The starting design was a 92-residue minibinder against [ribosomal protein bS18]-alanine N-acetyltransferase from Rhodobacterales. All structures and outcomes here were computed, and none was measured by experiment.

Target sequence: MTPEALAALTHRAYRHLTPWSAAQFSQSLSNPHSLLATTEHAFVLGQIIVDEAEILALATDPDRQRTGEASRALTAFHTQAAARGATRVFLEVAAANDAARAFYSGQGYTRVGLRRAYYPRPDGTRDDAVIMSRSLP

Starting design: QNEDNFWMLLDIRIVRKFLSRESGKDDSEEGIKELEKLKKKVKKNDDLSEEDVLKELRKFMKKYMDGEDGKKLFKQLWERFVIRQRFRNRFQ

Folding the sequences together gives this model.
Amino acid sequence: MTPEALAALTHRAYRHLTPWSAAQFSQSLSNPHSLLATTEHAFVLGQIIVDEAEILALATDPDRQRTGEASRALTAFHTQAAARGATRVFLEVAAANDAARAFYSGQGYTRVGLRRAYYPRPDGTRDDAVIMSRSLP
Amino acid sequence: QNEDNFWMLLDIRIVRKFLSRESGKDDSEEGIKELEKLKKKVKKNDDLSEEDVLKELRKFMKKYMDGEDGKKLFKQLWERFVIRQRFRNRFQ
């Protein structure tokens, strides 16, 4: 999946964040520690530093939600990250994004931190970022 | 709650784990003590930025892990910081 395709998917899927541009995806993917796991209609992009993996972006085609695509992409990411030596995964999610927080909680993630006023909102206010994490086998 | 210092503490933890994997026993103990002091400073000082912590970590890494793998690690931490600052917070 190209940086343009990733950006287009996130533009359609995201409601709580300003989506990344194709240039931001291209810059992230150029890093040798990047990991992209995909299914037909979903992706997880992250990176691994030493034994800590971070999810930078996750999206599913909104026309394909409730099909398990996000779960399968995330499982693939976990498997590939563990194969590269990761023992833990963490991510940031907007505090107001209840659906994403519920999704990650259902995947074994727990809250480990908070960053106040981290995400800009369209109305000029800012949303907090919840930091979630889980262990990898 | 760890408000804005999560990433600083994560950076320190990653460097500590790297030090433990790369160094001999004696150097590891002194380096670990220095990293614990930096960790305490981050927890007590609301005015430190992640950039400040990364600069301290670079000085630390020059002292304890100035080989090619240590230089690569710092580059990864710095690039992650730059990506977060330039692209996730573009509208602040």

The binder rested on the target mainly through helices 1 and 4. In helix 1, F6, W7, L10 and I14 covered strand residues of the target including I49, F90 and I131, while R13 and K17 paired with the target's acidic E52. Helix 4 lay against the target's H33, Q47, I49 and E54, and the binder's tail reached nearby loops.

## Trial 1: F91I

In the binder's tail, F91 lay against the target's T18. With F91I, the design ranked about the same. The isoleucine touched the target's P120 instead, which suggested that the tail had no strongly preferred resting place.

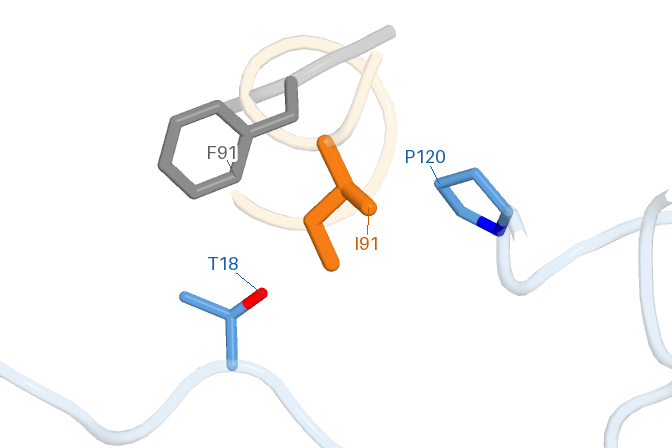
F91I beside the target's T18 and P120, with the old side chain in gray, the new one in orange and target residues in blue. Throughout, dashed lines are the polar contacts of just the one model drawn; some don't hold up in repeat predictions, and the text doesn't count them.

## Trial 2: F60I

F60I changed a helix 3 residue that had no steady contact with the target. The ranking held level. The isoleucine also stayed clear of the target, so this exchange of hydrophobic side chains probably mattered little to the interface.

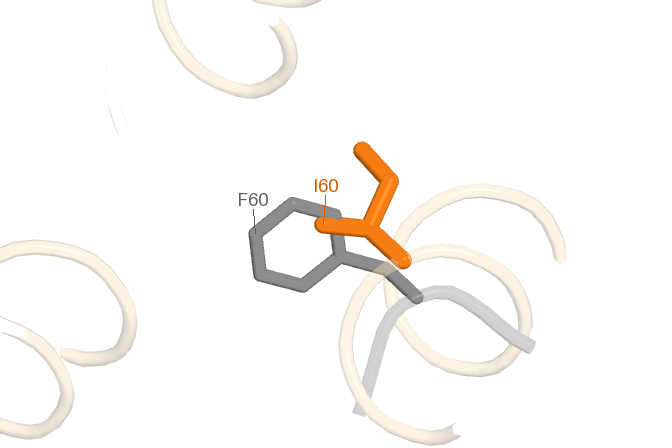
F60I, with no target residue close enough to be drawn.

## Trial 3: E3A

Near the binder's N-terminus, E3 only grazed the target's L114. E3A was expected neither to help nor to hurt. The alanine settled against the target's G113 and L114, and binder D4 gained a hydrogen bond to the backbone of target R116, but these contacts brought no evident advantage.

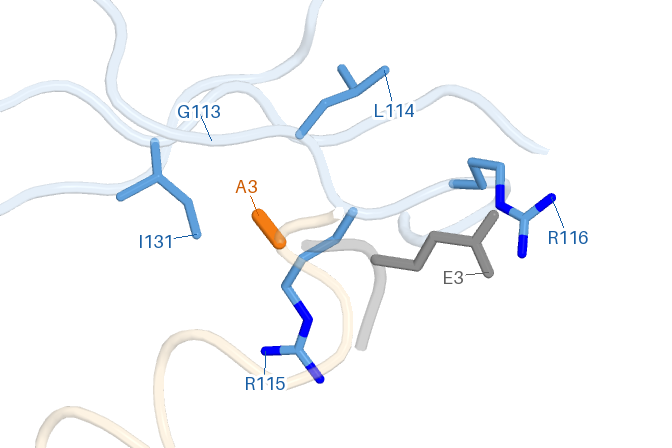
E3A near the target's G113, L114, R115, R116 and I131.

## Trial 4: L10R

L10, in helix 1, lay against the target's E52 and F90. The L10R design ranked higher and became the running best. The arginine stayed against E52 and formed a salt bridge with target E54, while binder E3 and D4 gained hydrogen bonds to the target's backbone. A polar side chain probably suited this acidic patch better than leucine, which could offer the carboxylates no partner.

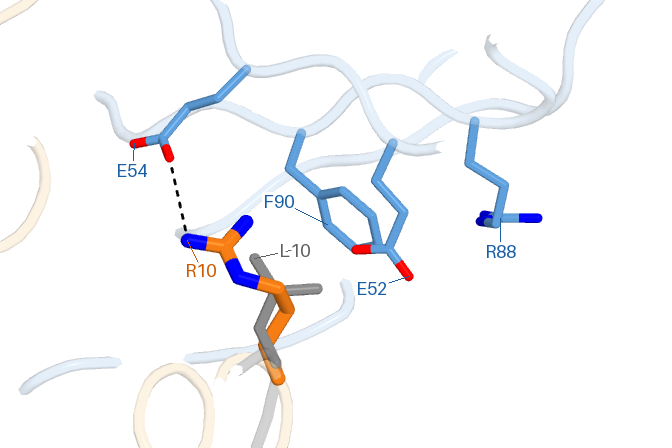
L10R among the target's E52, E54, R88 and F90.

## Trial 5: W7H

W7, in helix 1, touched the target's E54, F90, R115 and I131 and hydrogen-bonded to its E92. W7H left the ranking essentially unchanged, although the pose shifted. The histidine gave up E54 and F90 but kept R115, I131 and the bond to E92. A smaller ring able to donate a hydrogen bond appeared to be enough.

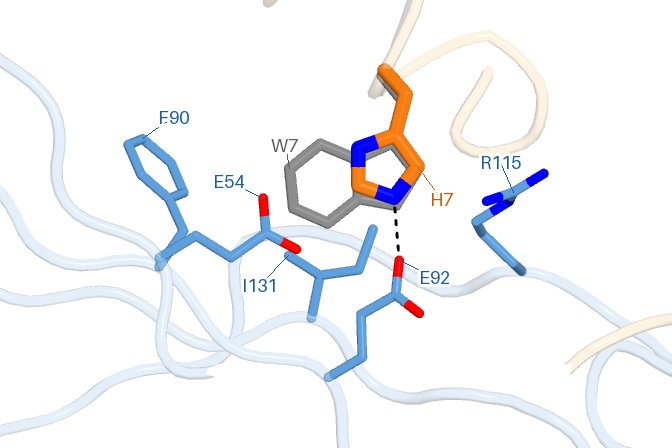
W7H with the target's E54, F90, E92, R115 and I131.

## Trial 6: R86M

R86, in helix 4, made no lasting contact with the target. R86M was expected to hurt. The methionine reached the target's W20, yet far away binder E3 lost its salt bridge to target R111, and binder D4 its bond to the backbone of target R116. The local contacts did not explain the decline.

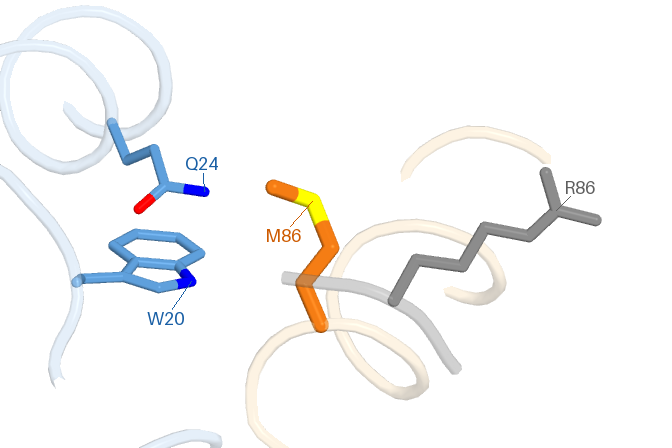
R86M near the target's W20 and Q24, with the old binder laid onto the new pose.

## Trial 7: R21Y

R21Y replaced a helix 1 arginine that just brushed the target's V50 and D51. It made no appreciable difference to the ranking. The tyrosine found no steady partner, so the arginine's loose approach to the acidic D51 had probably contributed little.

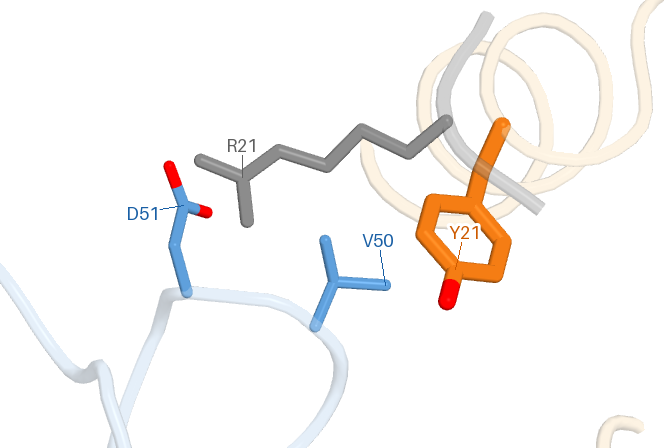
R21Y near the target's V50 and D51.

## Trial 8: R10S/R90L

Binder R10 touched the target's E52 and paired with its E54, while R90 in the tail lay on the target's L17. R10S/R90L ranked level with the running best. The serine hydrogen-bonded to E52, and the leucine had no steady contact. Unless the two changes offset each other, a neutral polar group could stand in for the charge at position 10.

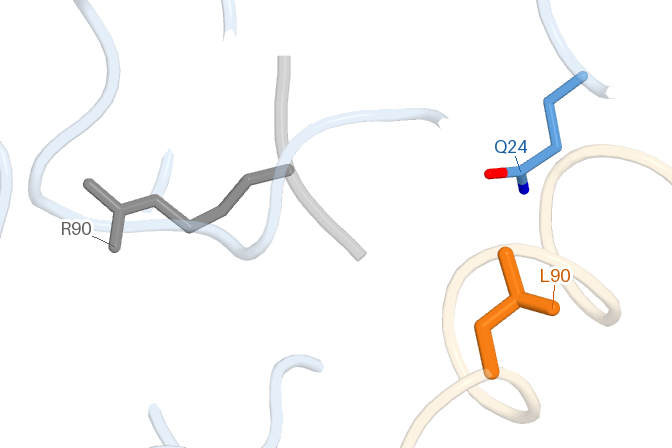
R90L near the target's Q24, with the old binder laid onto the new pose.

## Trial 9: F6E/I14M

In helix 1, F6 covered the target's F90, V112 and I131, and I14 rested on its I49. Together, F6E/I14M ranked lower. The glutamate stayed by V112 and I131 but lost F90, while the methionine touched the target's I49, V50 and E52. Placing a charge on a hydrophobic patch was a plausible cause, though the two changes were not separated.

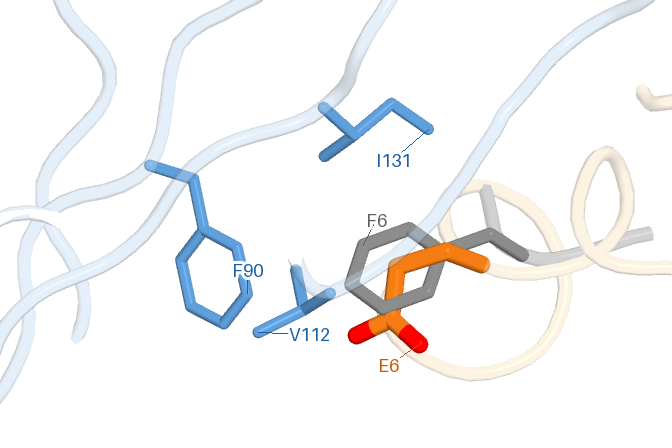
F6E against the target's F90, V112 and I131.

## Trial 10: Q1E/R21Y

Binder Q1 scarcely reached the target's R116, and R21 skimmed its V50 and D51. No gain or loss was expected from Q1E/R21Y. Neither new residue held a contact, and the glutamate formed no salt bridge with R116. Both positions seemed peripheral.

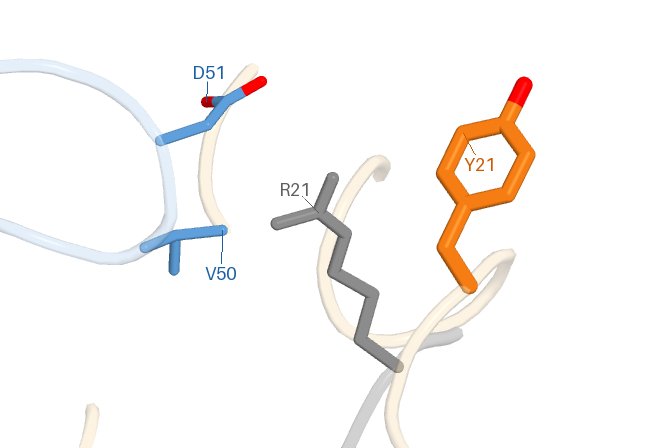
R21Y, made alongside Q1E, near the target's V50 and D51.

## Trial 11: R10Y

R10Y removed the arginine that lay on the target's E52 and formed a salt bridge with its E54. The design ranked much as the running best did. The tyrosine rested on the target's E52 and F90, as the original leucine had. Arginine, serine and tyrosine all carry a polar group, so polarity may have mattered more here than the salt bridge itself.

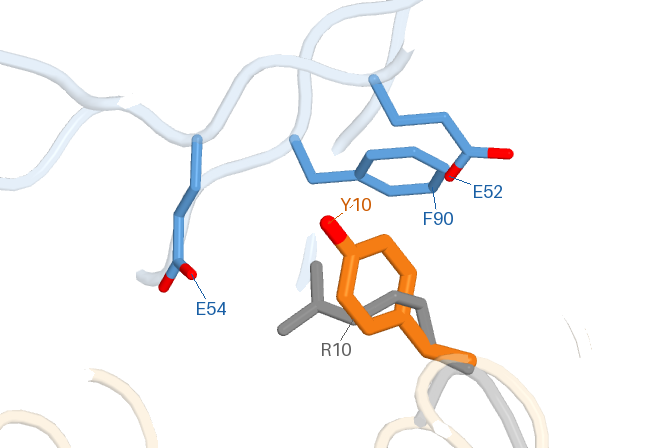
R10Y with the target's E52, E54 and F90.

## Trial 12: I14E

I14, in helix 1, sat on the target's I49. I14E was expected to hurt, and the complex could not be placed with confidence, so no new contacts could be read. A carboxylate would probably fit poorly against hydrophobic I49 and be repelled by the target's nearby E52.

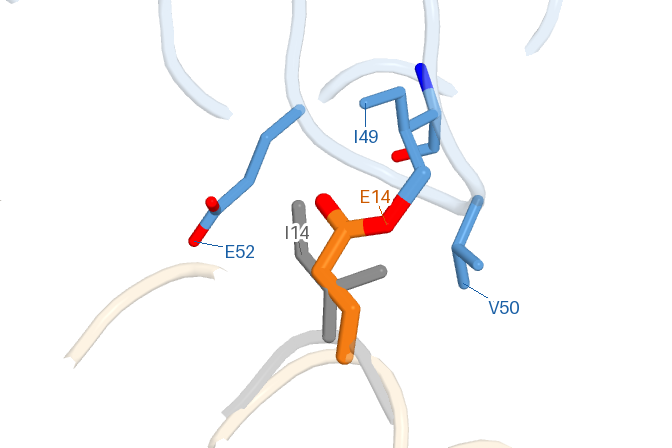
I14E with the target's I49, V50 and E52.

## Trial 13: Q76A

Q76, in helix 4, hydrogen-bonded to the target's H33 and lay against both H33 and I49. With Q76A the design ranked far higher and took over as the running best. The pose shifted: the alanine touched H33, and its backbone hydrogen-bonded to target Q47. Binder K72 now met the target's N31 and P32, and binder L73 met its I49. The smaller side chain probably let the helix seat more closely, which outweighed the lost bond to H33.

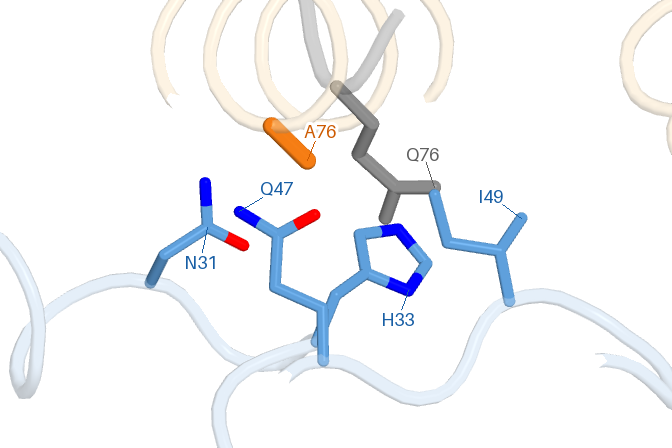
Q76A among the target's N31, H33, Q47 and I49.

## Trial 14: E79F

In the reseated helix 4, E79 hydrogen-bonded to the target's S28 and Q47 and touched its L56. E79F was expected to have little effect. The phenylalanine lay against the target's W20, S28 and L56, so hydrophobic contact may have compensated for the lost hydrogen bonds.

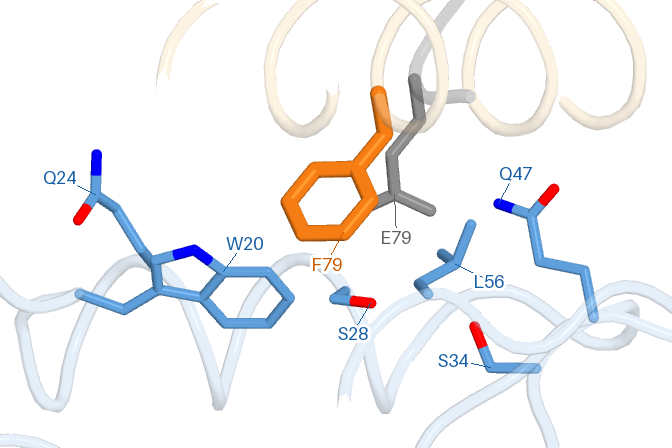
E79F with the target's W20, S28, Q47 and L56.

## Trial 15: F6V/E79F

Binder F6 covered the target's F90, V112 and I131, while E79 bonded to its S28 and Q47. The ranking fell with F6V/E79F. F79 sat much as in the previous trial, also reaching target Q27, but the valine retained only I131. Since E79F alone had been neutral, F6V was the likely cause. Valine is hydrophobic but was apparently too small to span the patch.

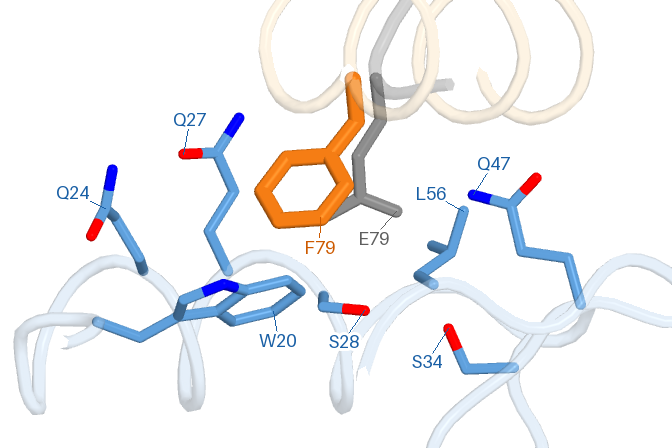
E79F, made alongside F6V, with the target's W20, Q27, S28, Q47 and L56.

## Trial 16: I83M/F91Q

I83, in helix 4, rested on the target's W20 and L56, while binder F91 had no steady partner in this pose. I83M/F91Q ranked no higher or lower to speak of. The methionine kept both contacts, and the glutamine only brushed the target's H16 and R121. Either hydrophobic side chain seemed to serve at position 83.

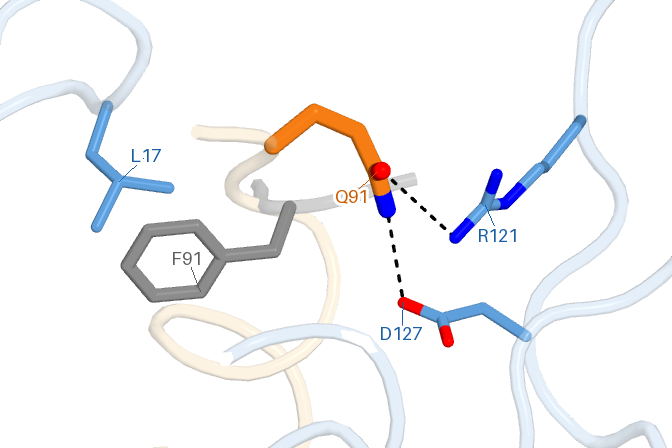
F91Q near the target's L17, R121 and D127.

## Trial 17: F18W/R80S

F18, in helix 1, touched the target's H33 and V50. R80, in helix 4, lay on the target's L56, hydrogen-bonded to its Q47 and formed a salt bridge with its E54. F18W/R80S was expected to help, and it became the running best. The tryptophan kept the same partners, while the serine hydrogen-bonded to E54. The larger ring may have covered more surface, or the serine may have eased crowding, but neither change was tested alone.

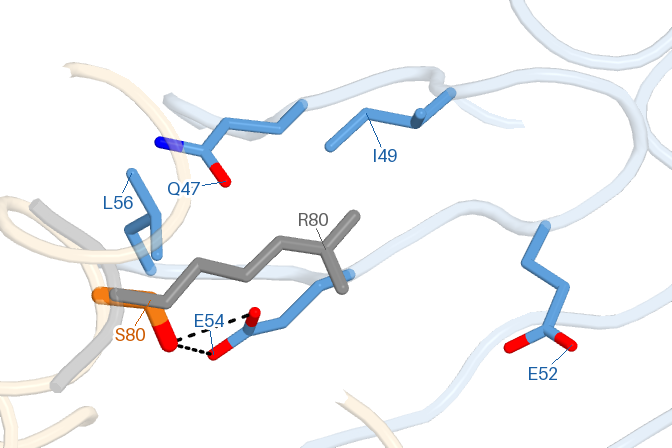
R80S with the target's Q47, I49, E52, E54 and L56.

## Trial 18: L73E

L73, in helix 4, lay against the target's I49. The L73E design ranked lower, and its pose shifted. The glutamate hydrogen-bonded to target H33 instead, binder W18 lost H33, and binder W7 lost the target's L91 and E92. New salt bridges elsewhere did not make up the difference, suggesting that hydrophobic cover of I49 helped hold the binder in place.

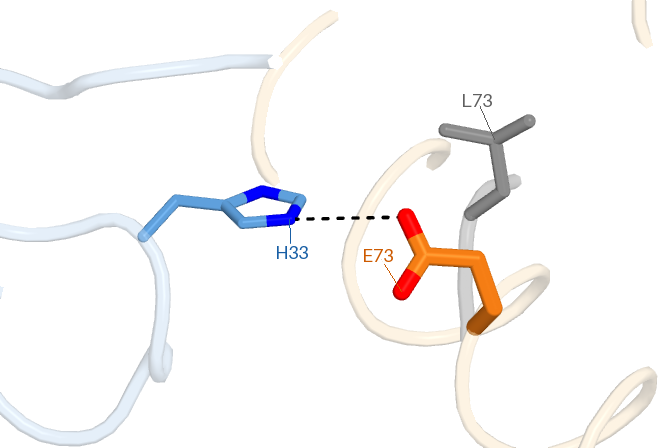
L73E near the target's H33, with the old binder laid onto the new pose.

## The final design

The best design overall came from trial 17 and carried L10R/F18W/Q76A/R80S. It ranked far higher than the start, and its interface was predicted with confidence.

Final design: QNEDNFWMLRDIRIVRKWLSRESGKDDSEEGIKELEKLKKKVKKNDDLSEEDVLKELRKFMKKYMDGEDGKKLFKALWESFVIRQRFRNRFQ

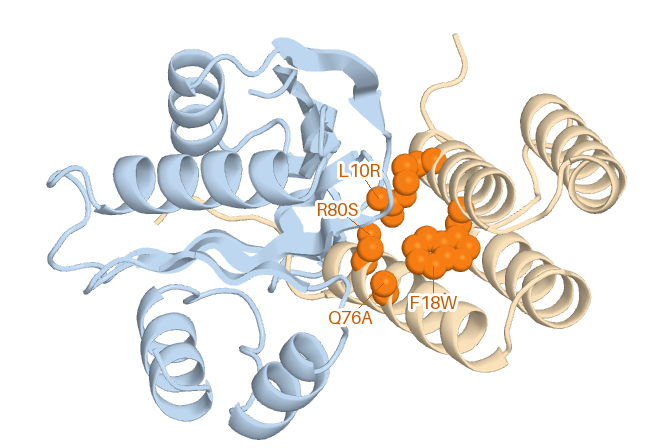
The final complex, with the target in pale blue, the binder in pale orange and the side chains changed from the start as orange spheres.

## What the target wanted

The predictions favored a binder whose helices 1 and 4 covered the hydrophobic parts of the target's strands and met the acidic residues between them with polar groups. In helix 1, that meant a large hydrophobic residue at position 6 over target F90 and I131, a hydrogen-bonding ring at 7 for target E92, and a polar side chain at 10 beside target E52 and E54. Binder R13 and K17 also paired with E52, but were never varied.

In helix 4, the predictions most clearly favored a small residue at position 76, against target H33. They also favored hydrophobic residues at binder positions 14 and 73, both over target I49. Tryptophan at 18 and serine at 80 were favored as a pair. Position 79 accepted glutamate or phenylalanine, and 83 accepted isoleucine or methionine.

The changes to avoid were acidic side chains at 14 or 73, probably a small or charged residue at 6, and, for unclear reasons, methionine in place of R86. Changes tried at the binder's ends and at positions 21 and 60 offered no predicted advantage.